The surface this binder covers is a helical face of the FlgN protein from Runella, built mostly from leucine, valine, alanine and aromatic side chains, with lysines, glutamates and a few small polar residues among them. FlgN proteins are best known as chaperones in the assembly of bacterial flagella. The binder is an 80-residue minibinder. Every structure described here is a computed model, and every effect on binding is a computed interface score rather than the result of an experiment.

Target sequence: MSLSPTPSQNNTVLFWEAVLEKELVNVVALLEKKQTRLFLLRNLPFDEQTESNCRTIKFLENELSTFVGLIAVLEQLKDSYIAFSASIADKLISLSVQRDYYRKELMDLMATGGVYPS

Starting binder sequence: MTLEEIRRERREIRENPEERERVLRAAREVHSPERVDRLAAMGDDLASEVDQLDDESAELFYRVLFFVEHYLFQVAAANS

Co-folded model of the target and the binder:
Amino acid sequence: MSLSPTPSQNNTVLFWEAVLEKELVNVVALLEKKQTRLFLLRNLPFDEQTESNCRTIKFLENELSTFVGLIAVLEQLKDSYIAFSASIADKLISLSVQRDYYRKELMDLMATGGVYPS
Amino acid sequence: MTLEEIRRERREIRENPEERERVLRAAREVHSPERVDRLAAMGDDLASEVDQLDDESAELFYRVLFFVEHYLFQVAAANS
Repeated sequence: MSLSPTPSQNNTVLFWEAVLEKELVNVVALLEKKQTRLFLLRNLPFDEQTESNCRTIKFLENELSTFVGLIAVLEQLKDSYIAFSASIADKLISLSVQRDYYRKELMDLMATGGVYPS
Repeated sequence: MTLEEIRRERREIRENPEERERVLRAAREVHSPERVDRLAAMGDDLASEVDQLDDESAELFYRVLFFVEHYLFQVAAANS
């Protein structure tokens, strides 16, 4: 283990910021997919406006209303990780070393298909 | 980390209210109480709506809820 801060320790703190930004992209993509589906359902011909399609429209409208809160949580998390890393960087170095070890063990497991030699 | 592993860890934390409260108390000692309380409340609001979502949306919401708990654990761990 390294006994001093390294550039990889700083990159590890930024790793969670990047993960959260990627999740925000995923949220926006799913939001757009549902908005498109809602638009298509709202524009179906009259003979395809079944009771089932109307229930799906209401379900999608309800789901879309919850995505505002989801985006707000992701933005708040990103800001919180920035504030956290700025205020206690020395503690994060120790945790990042432990996390890097865990990450390596997971990558080794995935490379072997999750089977340990016996 | 896989989505199923994230889902399992979030479930374990949520199902142990004494551990969750201990984590929140420790996090308030290291980080702004306002930020910790706001984020925990926002997470609880999201969690209350997950059962009304389809599977694809629910998985995304659970991933975000896991990141809320993960942040709170990291803040608490830094205090110890």

On the target, the covered face runs from Trp16 to Lys34, then from Phe59 through Leu77 to Ser87. The binder meets it chiefly with its third and fourth helices. On helix 3, Leu39, Met42 and Leu46 lie along target residues Gly69 to Leu77. On helix 4, Leu60, Phe61, Val64 and Phe67 fill much of the nonpolar middle, while Tyr71 and Val75 reach Phe84. Charged pairs add to this: binder Asp54 with target Lys34, binder Glu56 with target Lys33, and binder Arg63 with target Glu23. This starting design is the first baseline, and each variant is compared with the best design so far.

The first variant carries L39A + L46A, two mutations on helix 3. It is a far poorer predicted binder than the baseline. In the baseline, Leu39 sits against target Gln76 and Leu77, and Leu46 against Gly69, Leu70 and Val73. With alanine at both positions the model cannot place the binder reliably, so no new contacts can be read. Alanine is much smaller, and the likely cause is lost nonpolar contact, though the pair does not show which leucine matters more. The baseline stays.

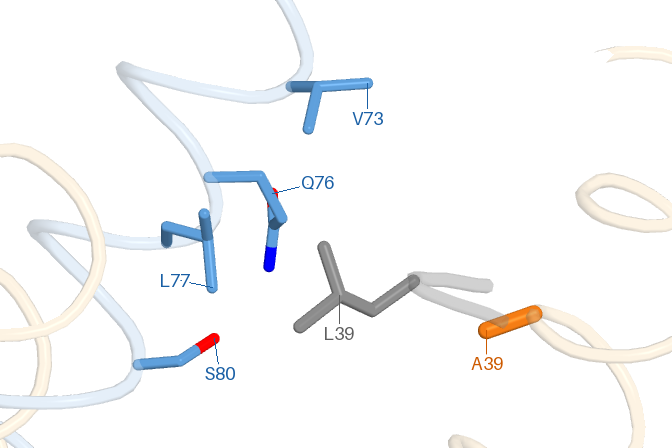
L39A on the binder, with the old side chain in gray, the new one in orange and target residues Val73, Gln76, Leu77 and Ser80 in blue; the variant is laid onto the earlier pose. Here and below, any dashes link polar atoms that lie close in one sampled model; only those that persist from model to model count as bonds in the text.

V64K changes the middle of helix 4, where Val64 touches target Leu70, Val73 and Leu74. The variant is predicted to bind far worse, and again the model gives no trustworthy placement. All three target neighbors are nonpolar, so a positively charged lysine probably suits this spot badly. The baseline is unchanged.

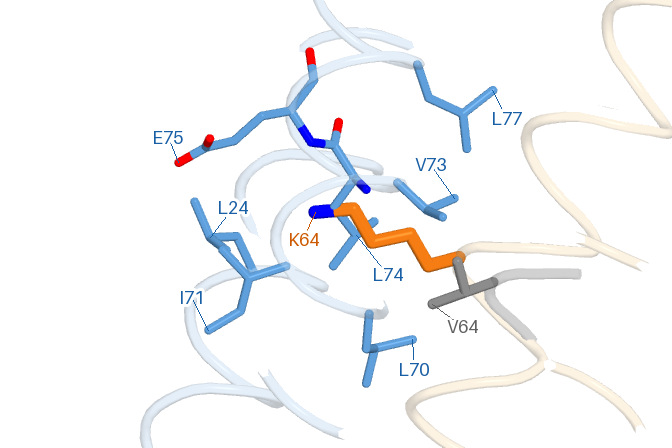
V64K on the binder, laid onto the earlier pose, with nearby target residues including Leu70, Val73 and Leu74.

E56F falls near the start of helix 4. This mutation is predicted to be strongly deleterious. Glu56 forms a salt bridge with target Lys33 and also rests against Leu30. Phenylalanine could in principle still touch a leucine, but it has no charge to pair with the lysine, which may be what costs the design here. The binder's placement becomes uncertain, so the contacts of Phe56 are unknown. The baseline is kept.

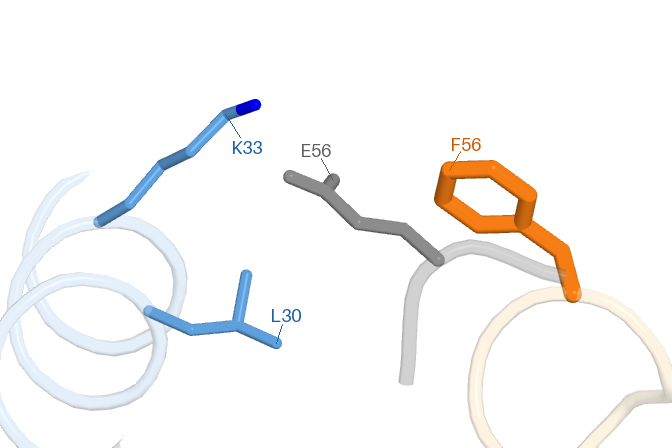
E56F on the binder, laid onto the earlier pose, with target residues Leu30 and Lys33.

R35N + F67L pairs a mutation on helix 3 with one on helix 4. The variant comes out ahead in the prediction and becomes the new baseline. Arg35 only rests against target Ser80, whereas Asn35 hydrogen-bonds to both Gln76 and Ser80. Phe67 touches Trp16, Val19, Leu20 and Glu23; the smaller Leu67 keeps Trp16 and Val19. The whole pose shifts, and two contacts elsewhere disappear: Val30 with Ile88, and the hydrogen bond from Gln74 to Tyr81. The new polar contacts of Asn35 may help, but the two mutations arrive together, so neither can be given the credit.

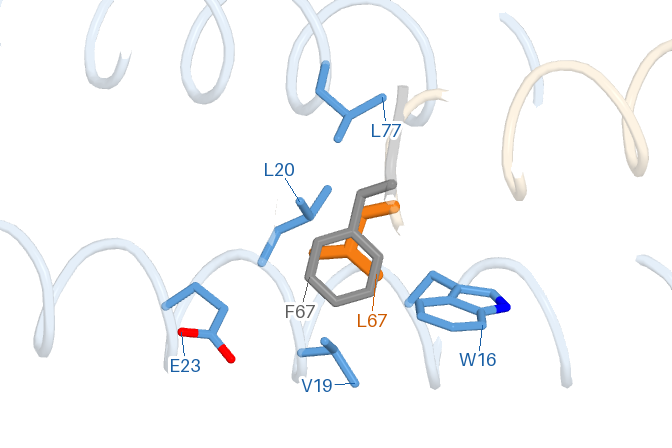
F67L on the binder, with target residues Trp16, Val19, Leu20, Glu23 and Leu77.

L39E returns to the helix 3 position beside target Gln76 and Leu77, this time alone. It is a much poorer predicted binder, and the model loses any dependable placement. Glutamate brings a negative charge to a place where leucine offers a nonpolar surface to Leu77, and that mismatch is a reasonable explanation. Both Asn35 and Leu67 remain in the baseline, which does not change.

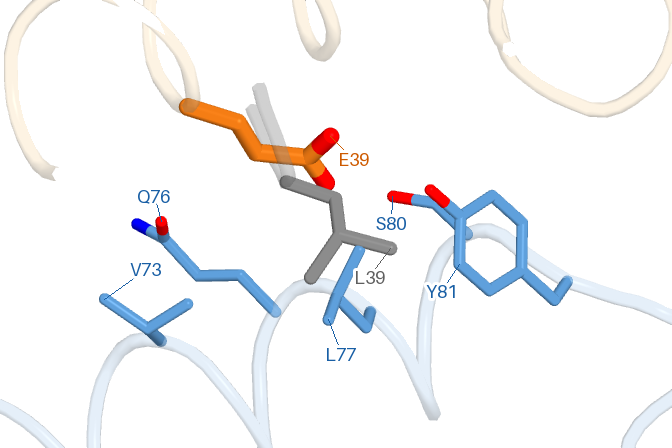
L39E on the binder, with target residues Val73, Gln76, Leu77, Ser80 and Tyr81.

V68N is a single mutation on helix 4, where Val68 makes only marginal contact with target Val73 and Leu77. This variant is predicted to bind better, and it replaces the baseline. Asn68 rests against Val73. Around it, Arg38 gains contact with Gln76, and Gln74 both touches Tyr81 and regains its hydrogen bond to it, while Ala78 lets go of Phe84. Since valine has little nonpolar contact to lose here, a polar side chain is probably well tolerated, and the neighboring gains may add to the effect.

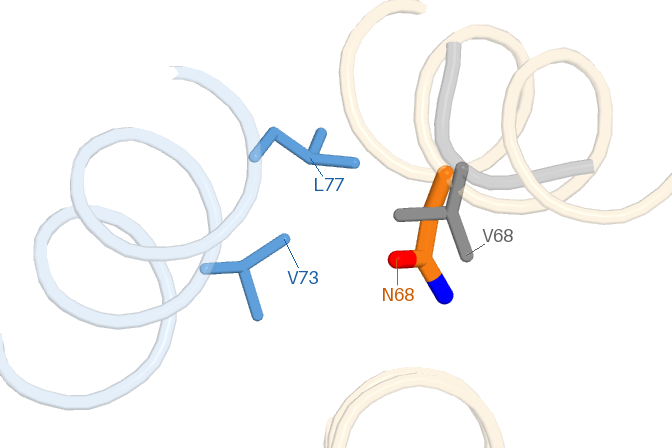
V68N on the binder, with target residues Val73 and Leu77.

R38N tests one of those neighbors on helix 3. The shorter side chain comes out behind in the prediction. Arg38 lies against target Gln76, and Asn38 finds no lasting contact with the target at all. Asparagine is simply shorter, so loss of reach is the likely reason. The baseline keeps Arg38.

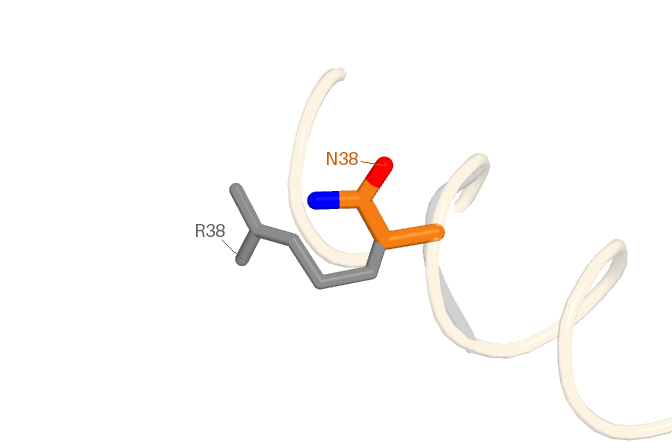
R38N on the binder, with the baseline binder laid onto the new pose and no target residue close enough to be drawn.

Q74L lies near the end of helix 4, at the residue that hydrogen-bonds to target Tyr81. The mutation is predicted to be highly deleterious. Leu74 still touches Tyr81 and adds Leu95, and Ala78 recovers its contact with Phe84, yet the pose shifts and the hydrogen bond is gone. A leucine side chain cannot form that bond, which may outweigh the added nonpolar contact. The baseline stands.

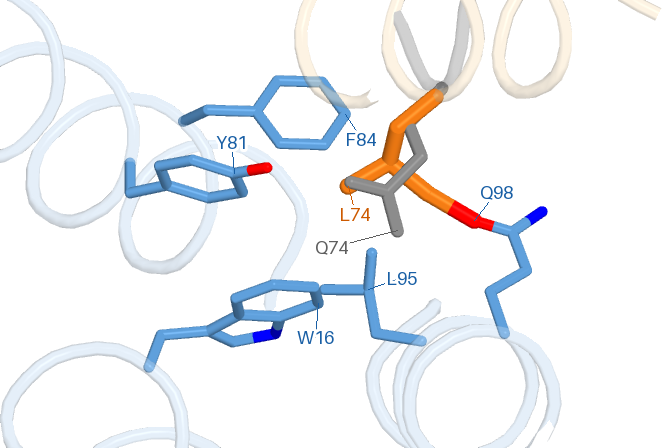
Q74L on the binder, with the baseline binder laid onto the new pose and target residues Trp16, Tyr81, Phe84, Leu95 and Gln98.

A40Q is on helix 3 at a position with no lasting contact with the target, before or after the mutation. Even so, the variant is a far poorer predicted binder. Elsewhere, Val30 touches Ser80, Arg38 hydrogen-bonds to Gln76 and Phe66 reaches Trp16, while Met42 loses Gln76. These changes are mostly gains, so the contacts do not explain the result. The baseline is retained.

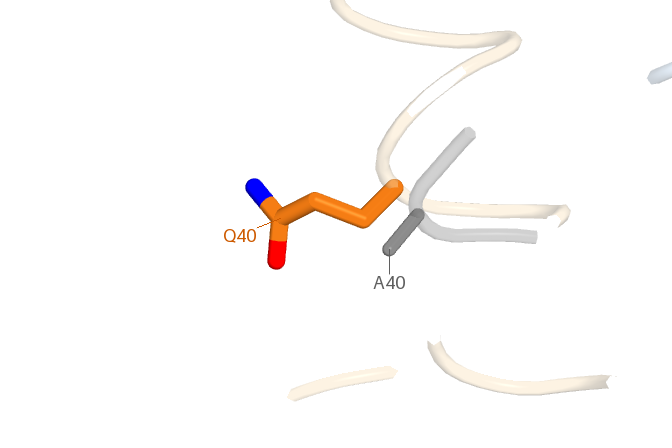
A40Q on the binder, with no target residue close enough to be drawn.

R38N + A77I combines the asparagine already seen on helix 3 with a larger residue near the end of helix 4. Together they are predicted to bind much worse than the baseline, a larger drop than for R38N alone. Asn38 has only a faint contact with target Gln76, and Ile77 only a faint one with Ser94, where Ala77 has none. Met42 loses Gln76, and Gln74 loses both its packing and its hydrogen bond with Tyr81; Ala78 gains Phe84. The comparison suggests that the bulkier Ile77 adds harm, at least alongside Asn38. Neither mutation is carried forward.

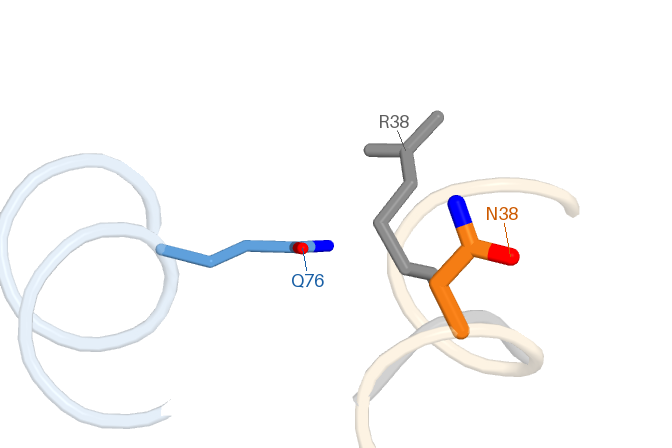
R38N on the binder, from the variant that also carries A77I, with the baseline binder laid onto the new pose and target residue Gln76.

R7E + A77I puts the same isoleucine together with a charge reversal on helix 1. The prediction places this variant far behind the baseline. Neither position has a lasting contact with the target in either design. The differences appear elsewhere: Arg38 and Met42 both lose Gln76, and Gln74 loses its hydrogen bond to Tyr81, while Val30 gains Ala83 and Ala78 gains Phe84. The lost contacts fit a weaker predicted interface, but the share of each mutation stays unresolved. The baseline does not move.

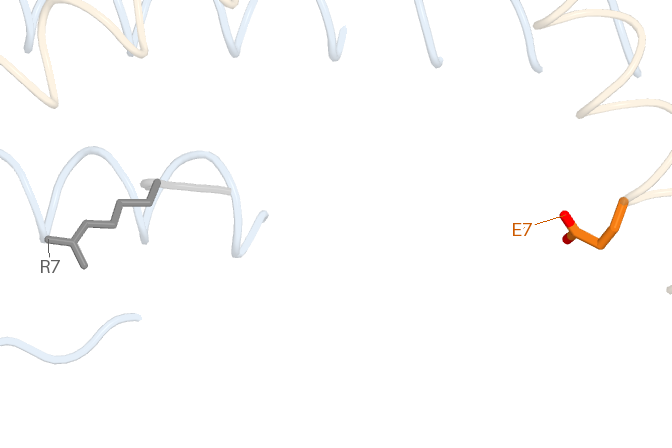
R7E on the binder, with the baseline binder laid onto the new pose and no target residue close enough to be drawn.

V50S swaps a nonpolar residue for a small polar one at the end of helix 3, away from the target. It is a poorer predicted binder. Glu49 gains a hydrogen bond to Thr66, Leu53 touches Thr66 and Arg63 touches Leu106. Against that, Asp54 loses Phe59, Leu60 loses Leu70 and Phe61 loses Phe67. Those three losses may weigh more than the gains, although residue 50 itself touches nothing on the target. Val50 stays in the baseline.

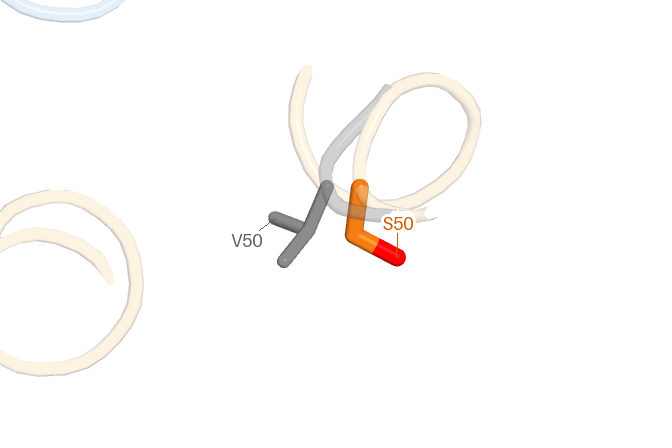
V50S on the binder, with the baseline binder laid onto the new pose and no target residue close enough to be drawn.

H31N changes the loop before helix 3, where His31 rests against target Phe84. The variant is predicted to bind worse. Asn31 hardly meets Phe84, even though Tyr71 gains a hydrogen bond to the backbone of Ser80 and Ala78 gains contact with Phe84. Asparagine lacks the aromatic ring of histidine, and this probably makes it a weaker partner for a phenylalanine. His31 is kept.

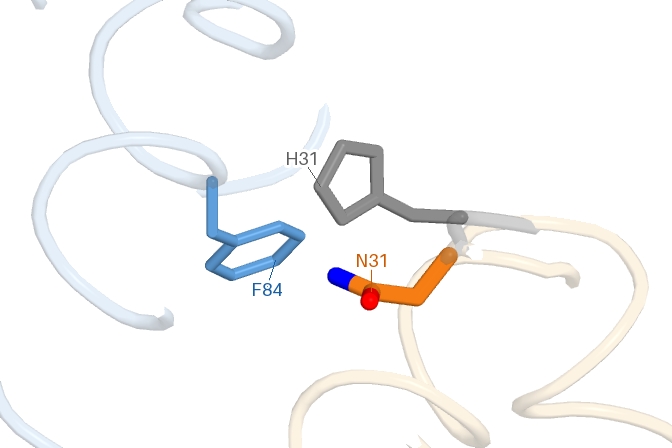
H31N on the binder, with the baseline binder laid onto the new pose and target residue Phe84.

F61Y adds one hydroxyl group on helix 4. The mutation is predicted to be severely deleterious. Phe61 touches target Thr66, Phe67 and Leu70; Tyr61 keeps all three and also hydrogen-bonds to Thr66, both to its side chain and to its backbone. On contacts alone it should look at least as good, so the listed interactions do not account for the drop. The baseline retains phenylalanine.

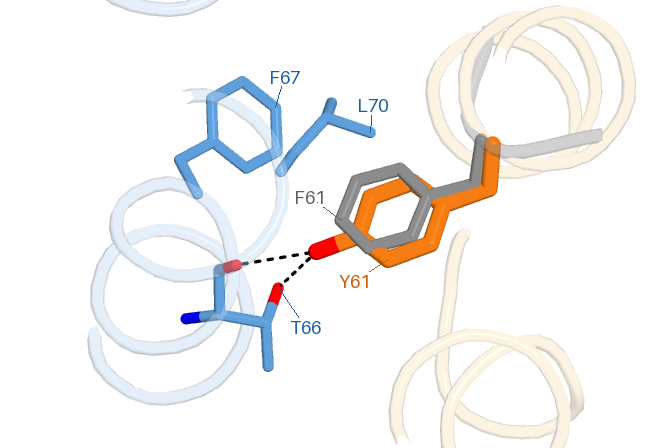
F61Y on the binder, with target residues Thr66, Phe67 and Leu70.

L39I + Y71L alters one residue on helix 3 and one on helix 4. The variant is a far poorer predicted binder, with no reliable placement. Leu39 touches Gln76 and Leu77, and Tyr71 touches Leu77, Ser80, Tyr81 and Phe84. Leucine at position 71 gives up the aromatic ring and hydroxyl of tyrosine, which may matter beside two aromatic target residues, but the effect cannot be divided between the two mutations. The baseline holds.

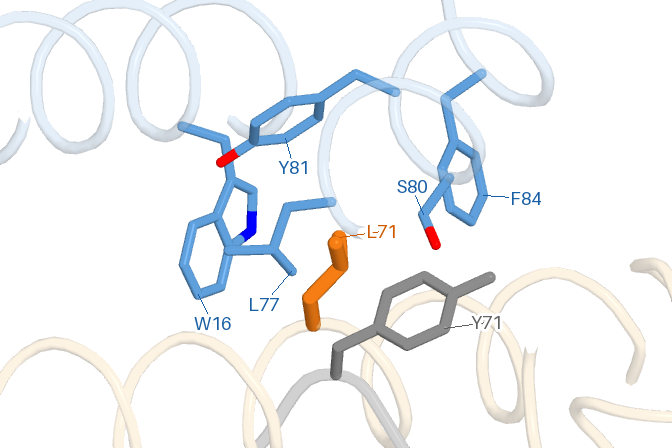
Y71L on the binder, with target residues Trp16, Leu77, Ser80, Tyr81 and Phe84.

Q52L + R63L replaces two polar residues with leucine, one in the loop before helix 4 and one on helix 4. Predicted binding drops sharply, and the placement cannot be trusted. Gln52 only grazes target Phe59, Asn62 and Glu63, whereas Arg63 forms a salt bridge with Glu23. Leucine cannot make that salt bridge, a plausible cause, but Q52L is never separated from it. The baseline is unaltered.

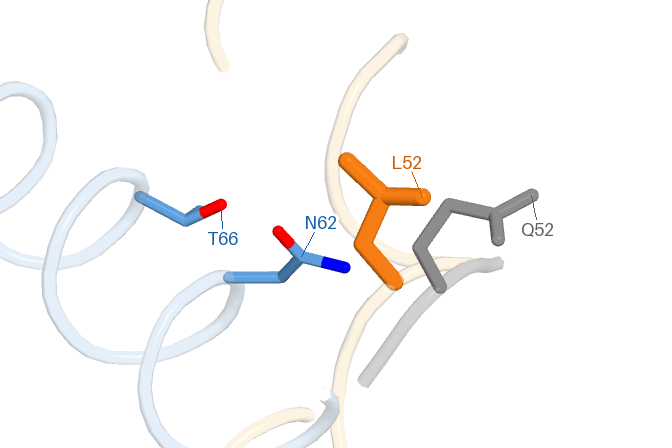
Q52L on the binder, with target residues Asn62 and Thr66.

L46V trims the helix 3 residue that sits against target Gly69, Leu70 and Val73. This small mutation still leaves the variant far behind in the prediction, without a dependable pose. Valine is nonpolar too, so the likely problem is its smaller size. Leu46 remains in the baseline.

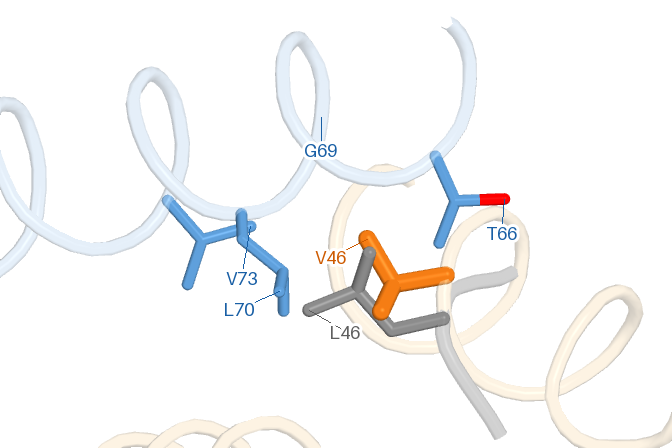
L46V on the binder, with target residues Thr66, Gly69, Leu70 and Val73.

L46F goes the other way at the same position, to a larger aromatic side chain. It too is predicted to bind far worse. Phe46 touches Leu70, Val73 and Leu74 but not Gly69, and the pose shifts. Leu53 gains Thr66, while Asn35 loses its hydrogen bonds to Gln76 and Ser80 and Met42 loses Ala72. The bulkier ring probably does not fit without disturbing its surroundings. The baseline keeps leucine.

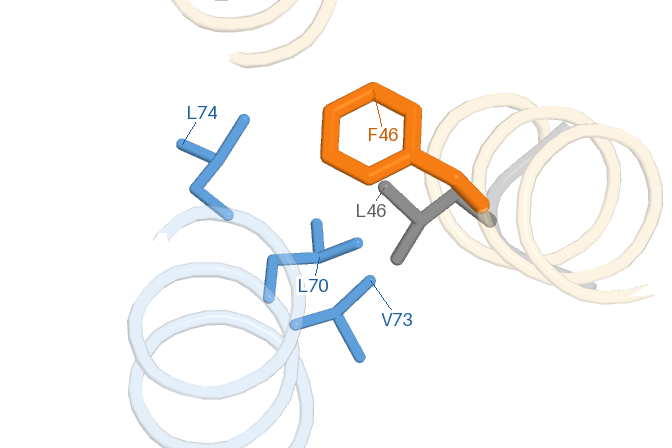
L46F on the binder, with the baseline binder laid onto the new pose and target residues Leu70, Val73 and Leu74.

The best design overall is therefore the starting binder with R35N + F67L and then V68N, and it is a far better predicted binder than the start.

Final binder sequence: MTLEEIRRERREIRENPEERERVLRAAREVHSPENVDRLAAMGDDLASEVDQLDDESAELFYRVLFLNEHYLFQVAAANS

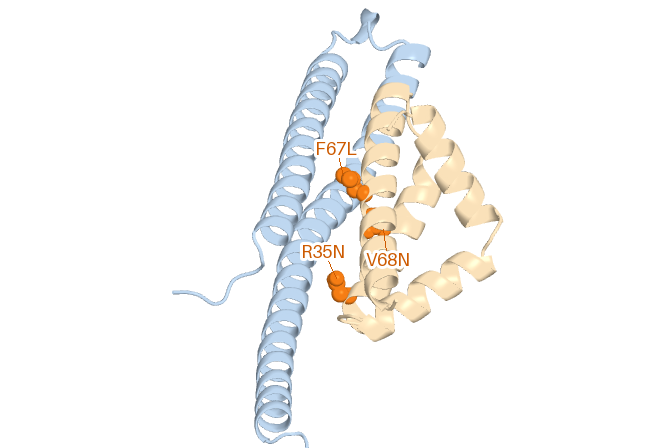
The whole final complex, with the target in pale blue, the binder in pale orange and the side chains that differ from the start shown as orange spheres.

What this target wants, as far as the predictions go, is a nonpolar core of well-fitted side chains with polar and charged partners around it. Position 46 is the clearest case: leucine is favored against Gly69, Leu70 and Val73, and both valine and phenylalanine are predicted to be much worse. Position 39 favors leucine beside Gln76 and Leu77; glutamate fails there on its own, while alanine and isoleucine are tried only with other mutations. Position 64 favors valine over lysine against Leu70, Val73 and Leu74, and position 61 favors phenylalanine over tyrosine, even though tyrosine gains hydrogen bonds.

Among the polar positions, the predictions favor an acidic residue at 56 facing Lys33, glutamine at 74 for Tyr81, arginine at 38 to reach Gln76, and histidine at 31 against Phe84. Asparagine is favored over valine at 68. Asn35 and Leu67 are favored as a pair, with their separate shares unknown. Arg63, facing Glu23, and Tyr71, facing Tyr81 and Phe84, look worth keeping, but each is tested only alongside another mutation.

The predictions advise against placing charge in the nonpolar core, resizing Leu46, or trading away a polar partner for extra nonpolar contact. They also advise care at positions that do not touch the target: A40Q and V50S both score worse, and A77I appears only in variants that fare badly. Asp54 facing Lys34, Ser57 beside it, Leu60 and Met42 also contribute contacts in the final model, but no variant changes them, so their importance remains an open question.